# Side-chain changes in a minibinder against D-aminoacyl-tRNA deacylase

A lysine on a helix of the target, one turn along from a leucine and an isoleucine, gave this site its character: a long, positively charged side chain beside a hydrophobic patch. The target was D-aminoacyl-tRNA deacylase from Bacillota, and the binder was a 94-residue minibinder. All structures and binding effects described here were computed, not measured.

Target sequence: MKIIIQRVLSAECVVDGVTSGKIDRGLLVFVGVEEDDTDCDLLIAVKKIPEVRIFKDENGKISLSASDIGGSILLISNFTLCGSVKHGRRPDFISAAKAEKAKEYYDRLIDLISEKLPVQTGVFGASMKITAVNDGPVNIIIYTKEM

Starting binder sequence: GEEDANKSAKIIILANNMSDEEIAEIVEQALKKAKSKGFKNAKVIVKDKGKKKKSKAPVSNFEVEDVEEDDDGDFILTLKDKKGNKVAILVEKQ

This is the structural model for those sequences.
């Protein structure tokens, strides 16, 4: 499972002119589910995403998680994170899970993380327009198979 | 240590196609493993995909296949039966 975490002042997802999810201070998270992902990869994501320490404390040190600051998550399914340009300029997506598995894992990730802090969502399989104010920037890449 | 005296865990079990008896065994193994790591109290949450249970199906015996622990003291257990069915369990320090 491939994950990009962005520290944001705000983020919003719009589908067909309608907001699907909007957050203030928190995390914009993109998730690419791989064909060989297991429940172990899902549980790594559930543990790491809310607890990554990328927010500043009172002394200006990056030491706080989204959970520590009471932040929100905007969670976006994004299979193109599985894209590779290793063999040419045109990306291949060979490692990406099929739609049924990717949707299952995305929905289960929403359910499990929502028990920890507020989760806003995109729309699986939709064309999404996403706006964000990056704070920093601070961007973290997680590959669950290298954890 | 003194900081471990009230160590509590949240245990998340991802169940699929399991009987009540199999779930009870998995819960017992997760609690035993958490206790061996110094957790004195645990809240167990079972996430089930809602598969129909076979009331007369044989109960599988699950064994610990893998334990992945991080520096925060959280860990992920993988249990496996003889048929190769796997259960993933997250144990989080509270």

The starting binder faced the target with a sheet. Its Leu14, Ile76, Ala88 and Leu90 lay against the target's Asp39, Leu43, Ile44 and Lys47, while its Asp70 paired with that lysine. The binder's Lys10, Lys49, Glu92 and its own Lys47 formed further salt bridges. Each step altered the best design so far, called the template, and was judged against it. Changes always refer to binder residues.

## Step 1: Ala88 to Val

The Ala88 to Val variant lost predicted affinity and was set aside. On strand 5, alanine had touched the target's Asp39, and valine reached Cys40 and Leu43 as well. The added contact did not help, possibly because a branched side chain crowded a spot where a methyl group already fitted.

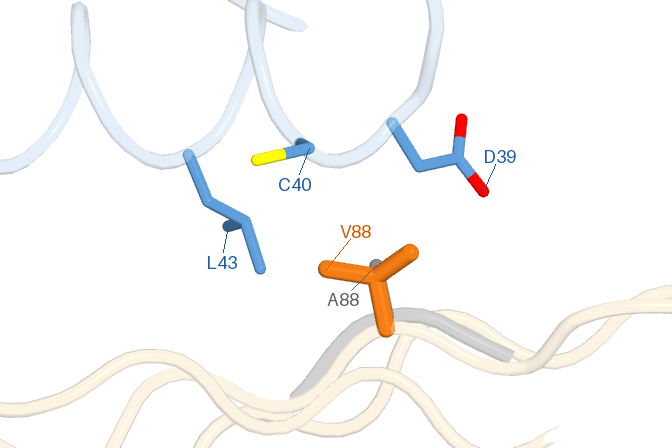
Ala88 to Val beside target Asp39, Cys40 and Leu43, with the old side chain in gray, the new one in orange and target residues in blue. Each close-up shows one of several predicted models, with close polar atoms joined by dashes; only those that persist from model to model count as bonds in the text.

## Step 2: Lys49 to Tyr

With Lys49 changed to Tyr, predicted affinity stayed about level, and the template stood. This loop lysine had paired with the target's Glu104 but lay against the like-charged Arg108. Tyrosine kept the Arg108 contact and hydrogen-bonded to Asp111. Giving up a salt bridge may have offset the new bond and the relief from repulsion.

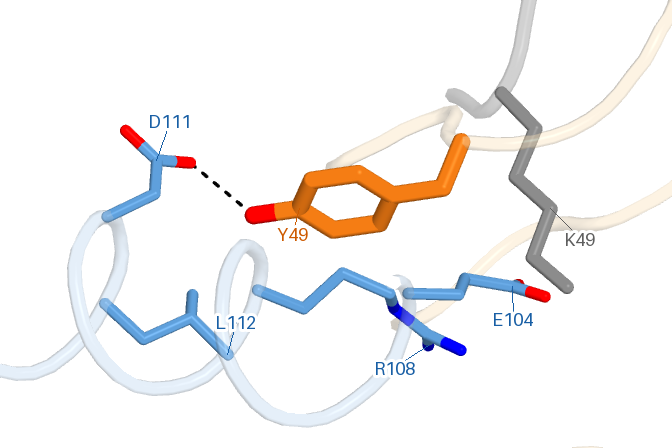
Lys49 to Tyr with target Glu104, Arg108, Asp111 and Leu112.

## Step 3: Glu68 to Leu

Following Glu68 to Leu, the target was predicted to be bound better, and this variant became the template. The glutamate on strand 3 had only grazed the target's Cys40, Ile44 and Met147. Leucine settled against Ile44, plausibly a better match for that nonpolar surface than a carboxylate. Nearby, binder Asp70 now leaned on target Lys47, and binder Asp72 formed a salt bridge with it, though close to the target's Glu51.

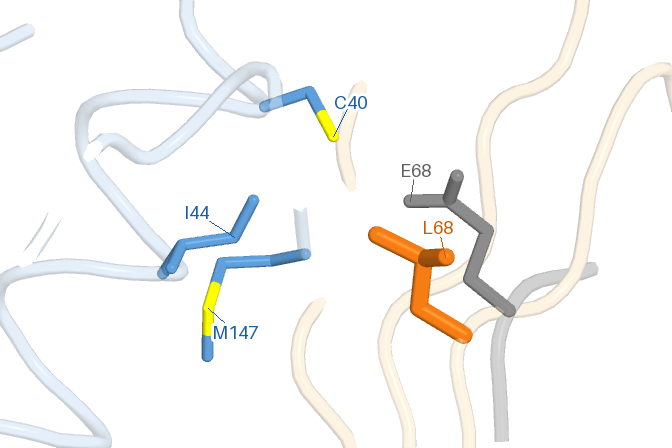
Glu68 to Leu with target Cys40, Ile44 and Met147.

## Step 4: Asp72 to Ile and Ile76 to Leu

The modeled complex suggested that Asp72 to Ile with Ile76 to Leu loosened binding, so neither was kept. In the loop, Ile72 gave up the salt bridge to target Lys47 and hardly reached it. On strand 4, Leu76 added target Cys40 to the existing Leu43 and Ile44 contacts. Binder Leu68 came off Ile44, and binder Asp70 lost its packing on target Lys47 and its bridge to Lys48. Either change could have unsettled these neighbors.

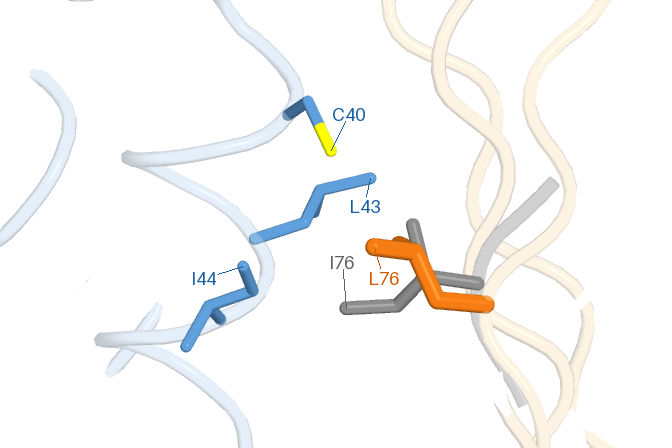
Ile76 to Leu with target Cys40, Leu43 and Ile44.

## Step 5: Leu14 to Asp

Introduced into the template, Leu14 to Asp produced a large loss in predicted binding and was rejected. From strand 1, leucine had covered the target's Asp39, Leu42 and Leu43. Aspartate traded all of that for a salt bridge to Arg108, and the bridges from binder Lys10 to target Glu115 and from binder Asp72 to target Lys47 disappeared. A new charge pair was apparently poor compensation for a well-fitted nonpolar side chain.

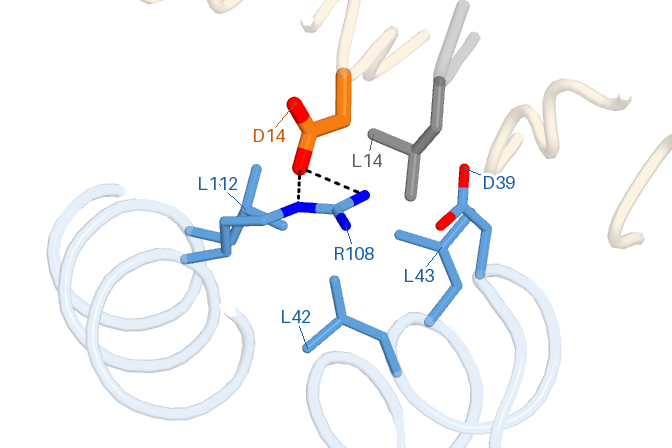
Leu14 to Asp with target Asp39, Leu42, Leu43, Arg108 and Leu112.

## Step 6: Leu68 to Trp and Asp72 to Gln

The variant carrying Leu68 to Trp and Asp72 to Gln roughly kept its predicted affinity and did not replace the template. Tryptophan spread from the target's Ile44 onto Lys47, Lys48 and Met147, hydrogen-bonding to the Met147 backbone. Gln72 made no lasting contact, so its bridge to target Lys47 was gone, as was the one from binder Asp70 to target Lys48. Broader packing may have balanced the lost charge pairs.

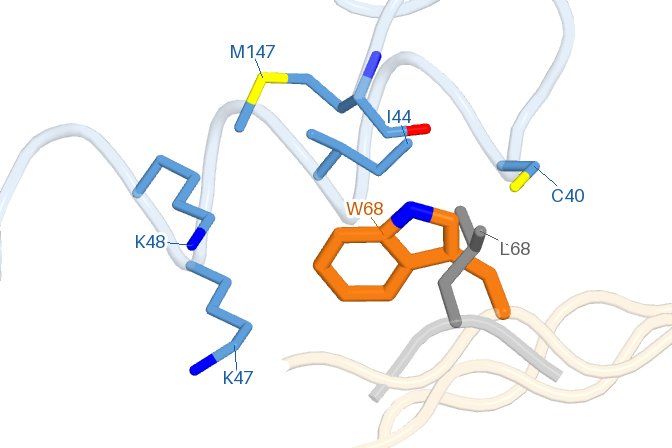
Leu68 to Trp with target Cys40, Ile44, Lys47, Lys48 and Met147.

## Step 7: Leu14 to Tyr and Asp70 to Ala

With Leu14 changed to Tyr and Asp70 to Ala, predicted affinity fell sharply, and the pair was dropped. The binder could not be placed reliably, so no new contacts could be read. Tyrosine may have been too bulky for leucine's place against target Leu42 and Leu43, while alanine could not make aspartate's bridges to target Lys47 and Lys48. The step did not separate these possibilities.

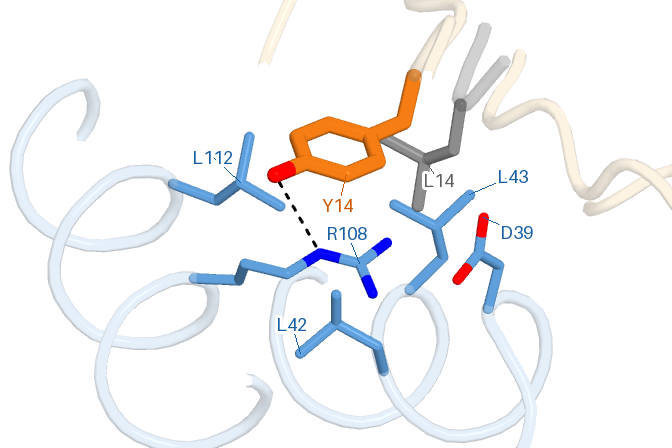
Leu14 to Tyr with target Asp39, Leu42, Leu43, Arg108 and Leu112.

## Step 8: Leu90 to Arg

Following Leu90 to Arg, the target was predicted to be bound far worse, and leucine was retained. On strand 5, it had rested against the target's Leu43 and Lys47. The arginine variant had no trustworthy docked position. A charged group was probably a poor substitute on this nonpolar surface, especially beside a lysine.

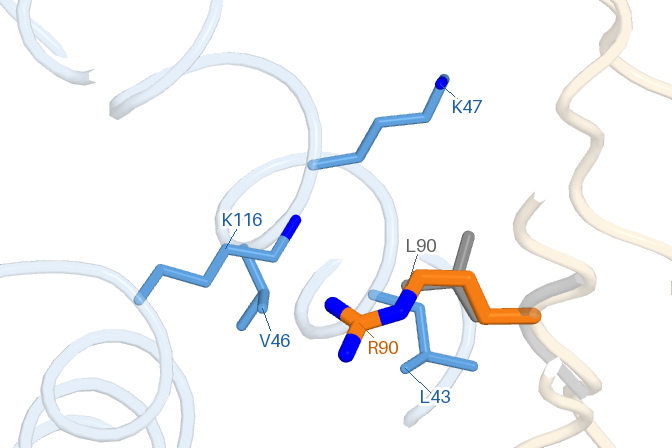
Leu90 to Arg with target Leu43, Val46, Lys47 and Lys116.

## Step 9: Ser55 to Arg and Asp74 to Phe

The model indicated that Ser55 to Arg with Asp74 to Phe weakened binding, and both were discarded. Loop position 55 made no stable contact in either form. On strand 4, Asp74 had paired with target Lys47 near Glu51, whereas phenylalanine lay across Lys47 and Lys48. Binder Asp70 and Asp72 lost their bridges to target Lys47, and binder Glu92 gained one. The ring may have disturbed the acids around that lysine, although it was not tested alone.

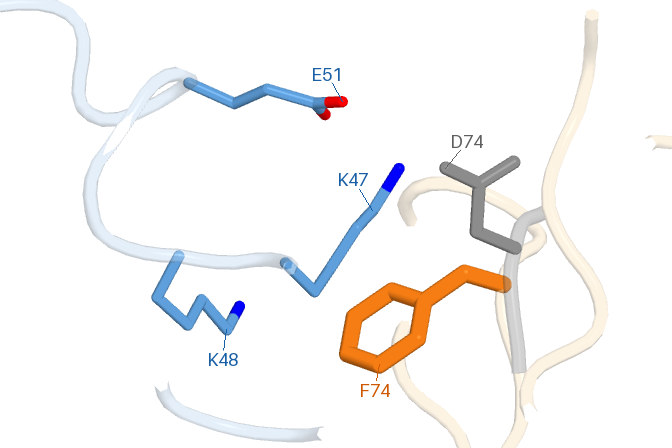
Asp74 to Phe with target Lys47, Lys48 and Glu51.

## Step 10: Lys51 to Glu

Placed in the template, Lys51 to Glu produced no net change in predicted binding and was not adopted. Neither side chain at this loop position held a contact with the target, which probably explained why reversing the charge mattered so little.

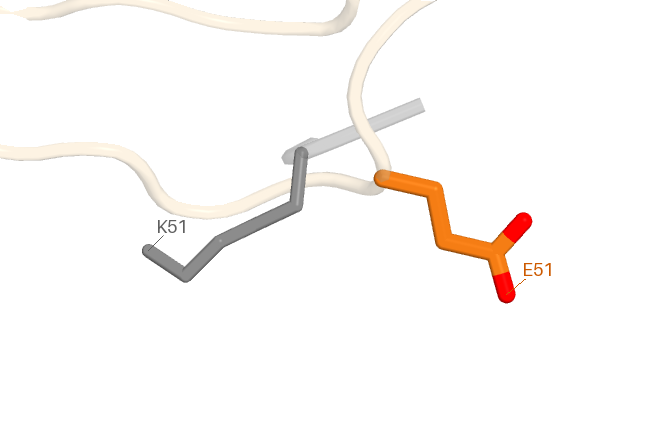
Lys51 to Glu, with no target residue near enough to draw.

## Step 11: Lys47 to Tyr

The Lys47 to Tyr variant of the binder lost predicted affinity and was set aside. This strand 2 lysine had bridged the target's Asp111 and Glu115 while resting on Leu112. Tyrosine preserved only the Leu112 contact, and binder Asp72 also lost its bridge to the target's Lys47. The positive charge seemed to be what suited this acidic stretch of helix.

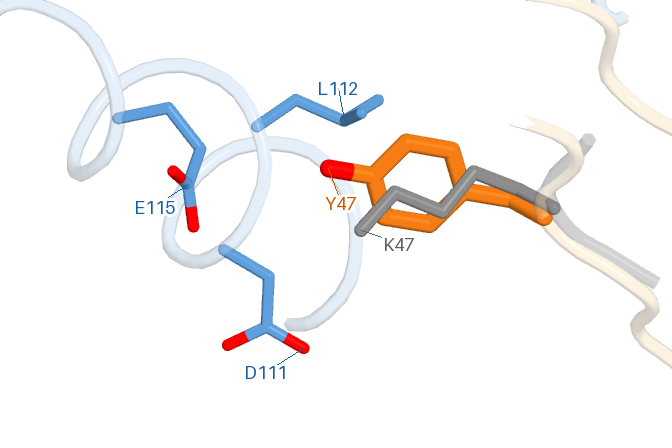
Binder Lys47 to Tyr with target Asp111, Leu112 and Glu115.

## Step 12: Asp74 to Trp and Ala88 to Val

With Asp74 changed to Trp and Ala88 to Val, predicted affinity decreased, and the template stood. Like phenylalanine, Trp74 replaced a salt bridge with packing on target Lys47 and Lys48, and binder Glu92 again paired with that Lys47 in place of Asp70 and Asp72. Val88 once more reached beyond target Asp39 to Cys40 and Leu43. Since valine alone had fared worse in step 1, tryptophan's share was uncertain.

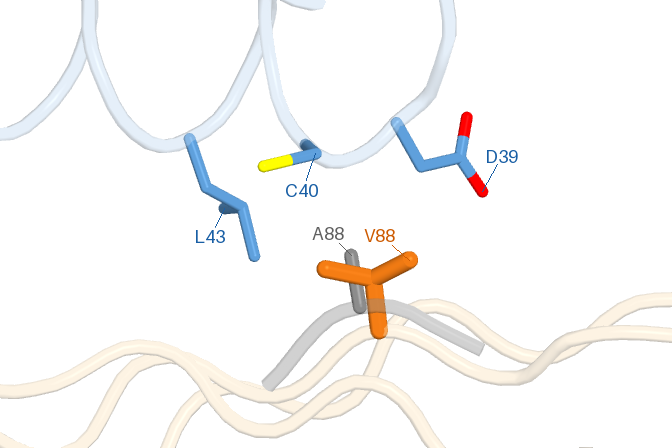
Ala88 to Val with target Asp39, Cys40 and Leu43.

## Step 13: Leu90 to Gln

Following Leu90 to Gln, the target was expected to be bound far worse, and the change was rejected. Glutamine still touched the target's Leu43 and Lys47, but the bridges from binder Lys47 to target Asp111 and from binder Asp72 to target Lys47 were lost. Taken with the arginine result, this suggested that position 90 needed a nonpolar side chain. Reaching the same neighbors with a neutral amide was not enough.

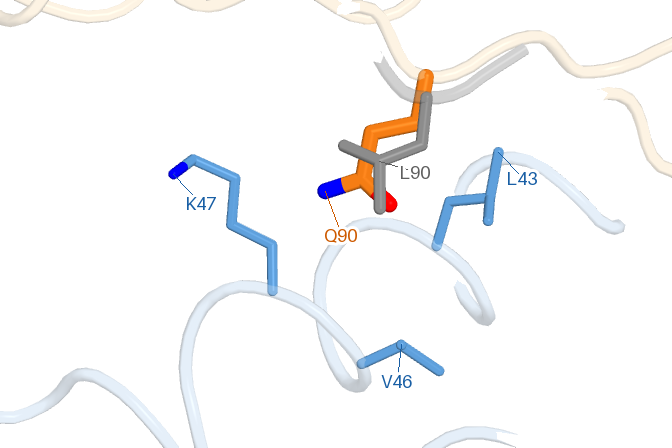
Leu90 to Gln with target Leu43, Val46 and Lys47.

## Step 14: Leu14 to Tyr and Leu68 to Phe

The modeling suggested that Leu14 to Tyr with Leu68 to Phe greatly loosened binding, and neither was kept. The leucines had covered the target's Leu42, Leu43 and Ile44, but with the rings no dependable arrangement emerged. Suspicion fell on Tyr14, which was shared with step 7, since position 68 had accommodated tryptophan in step 6. Neither ring was tested by itself, however.

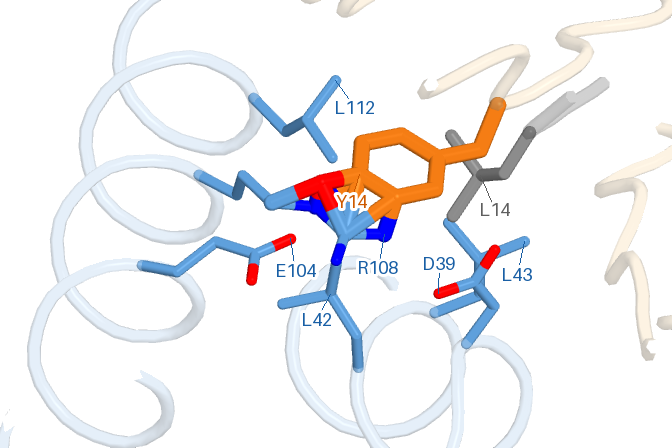
Leu14 to Tyr with target Asp39, Leu42, Leu43, Glu104, Arg108 and Leu112.

## Step 15: Lys49 to Tyr and Asp74 to Ser

Introduced together, Lys49 to Tyr and Asp74 to Ser produced a gain in predicted binding, and the variant became the template. Tyr49 again gave up the target's Glu104, lay on Arg108 without charge repulsion and hydrogen-bonded to Asp111. Ser74 lost the salt bridge to target Lys47 but still touched it, and no longer put a negative charge near Glu51. Binder Glu92 also came to rest on that lysine. Tyr49 had been neutral on the starting design and Ser74 was never tried alone, so the gain belonged to the pair.

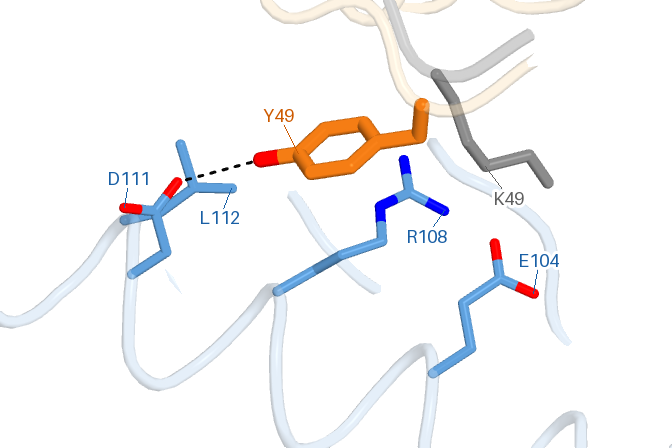
Lys49 to Tyr with target Glu104, Arg108, Asp111 and Leu112.

## Step 16: Ala57 to Glu

The Ala57 to Glu variant kept about the same predicted affinity and was not carried forward. This loop position had no persistent target contact before or after, so the added charge presumably had little to act on.

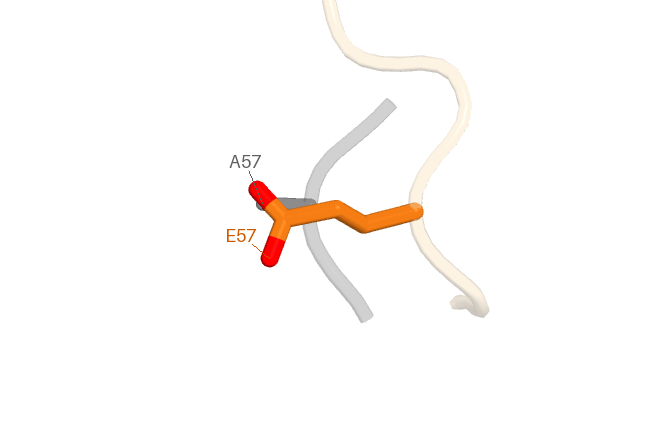
Ala57 to Glu, with no target residue within drawing range.

## Step 17: Tyr49 to Ala and Ala88 to Pro

With Tyr49 changed to Ala and Ala88 to Pro, predicted affinity declined, and the template was retained. Ala49 lost tyrosine's contacts with target Arg108 and Asp111, and binder Lys47 also lost its bridge to Asp111. Pro88 extended from target Asp39 to Cys40 and Leu43, as valine had. Proline also lacks the backbone NH that strands use for pairing, so either change could have contributed.

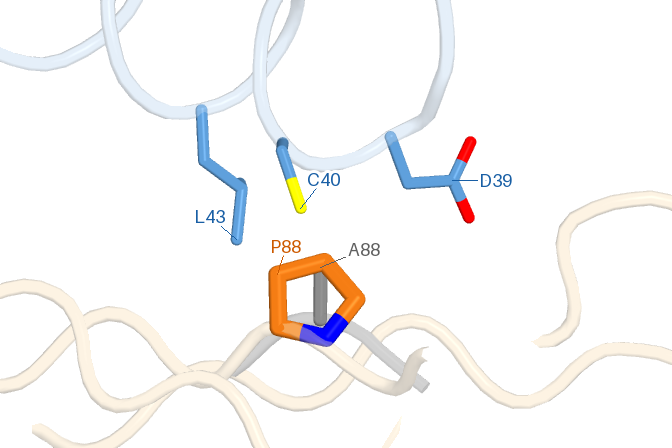
Ala88 to Pro with target Asp39, Cys40 and Leu43.

## Step 18: Glu3 to Asn

Following Glu3 to Asn, the target was predicted to be bound about as well as before, and the template stood. Neither residue engaged the target from this N-terminal loop. A hydrogen bond appeared between binder Asn16 and target Asp39, without evident benefit.

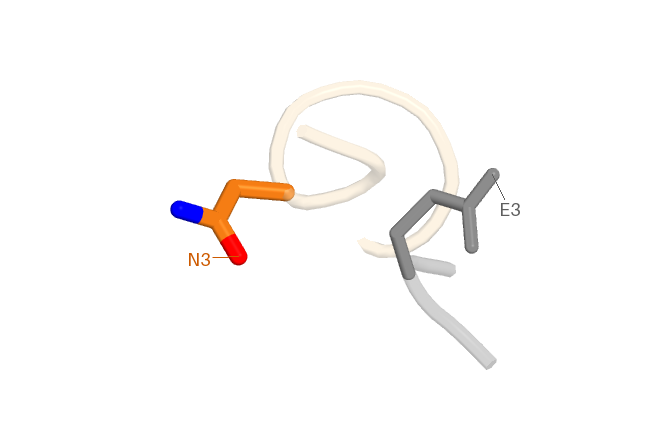
Glu3 to Asn, with the old binder laid onto the new pose and no target residue close enough to draw.

## The resulting design

The best design came from step 15 and carried Lys49 to Tyr, Glu68 to Leu and Asp74 to Ser. It was predicted to bind far better than the starting binder, with a confidently modeled interface.

Final binder sequence: GEEDANKSAKIIILANNMSDEEIAEIVEQALKKAKSKGFKNAKVIVKDYGKKKKSKAPVSNFEVEDVLEDDDGSFILTLKDKKGNKVAILVEKQ

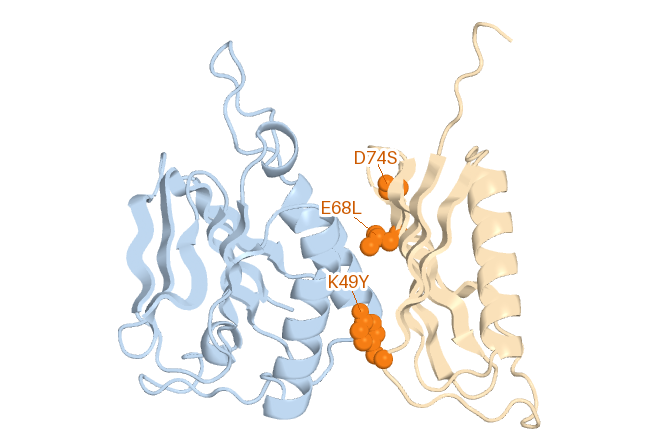
The whole final complex, with the target in pale blue, the binder in pale orange and side chains that differ from the start as orange spheres.

## What this target wants from a binder

The predictions favored medium-sized nonpolar side chains over the target's Leu43 and Ile44, supplied by binder Leu14, Leu68, Ile76 and Leu90. Positions 14 and 90 looked least forgiving: aspartate at 14 and arginine or glutamine at 90 each brought large predicted losses, as did both variants containing Tyr14. Leucine was favored over glutamate at 68, and alanine over larger residues at 88.

Around that patch, the predictions favored complementary charges. Binder Lys47 needed its positive charge to pair with target Asp111 and Glu115. The best design also kept binder Lys10 against target Glu115, binder Glu92 against target Lys116, and binder Asp70 and Asp72 around target Lys47, though these were not tested singly. A small, neutral Ser74 was favored in combination with Tyr49 on target Arg108, while both variants with an aromatic ring at 74 fared worse.

Changes at binder loop positions 3, 51 and 57 offered no predicted benefit. The things to avoid were polar groups in place of the central leucines and extra bulk at 14, 74 or 88, even where it added contacts.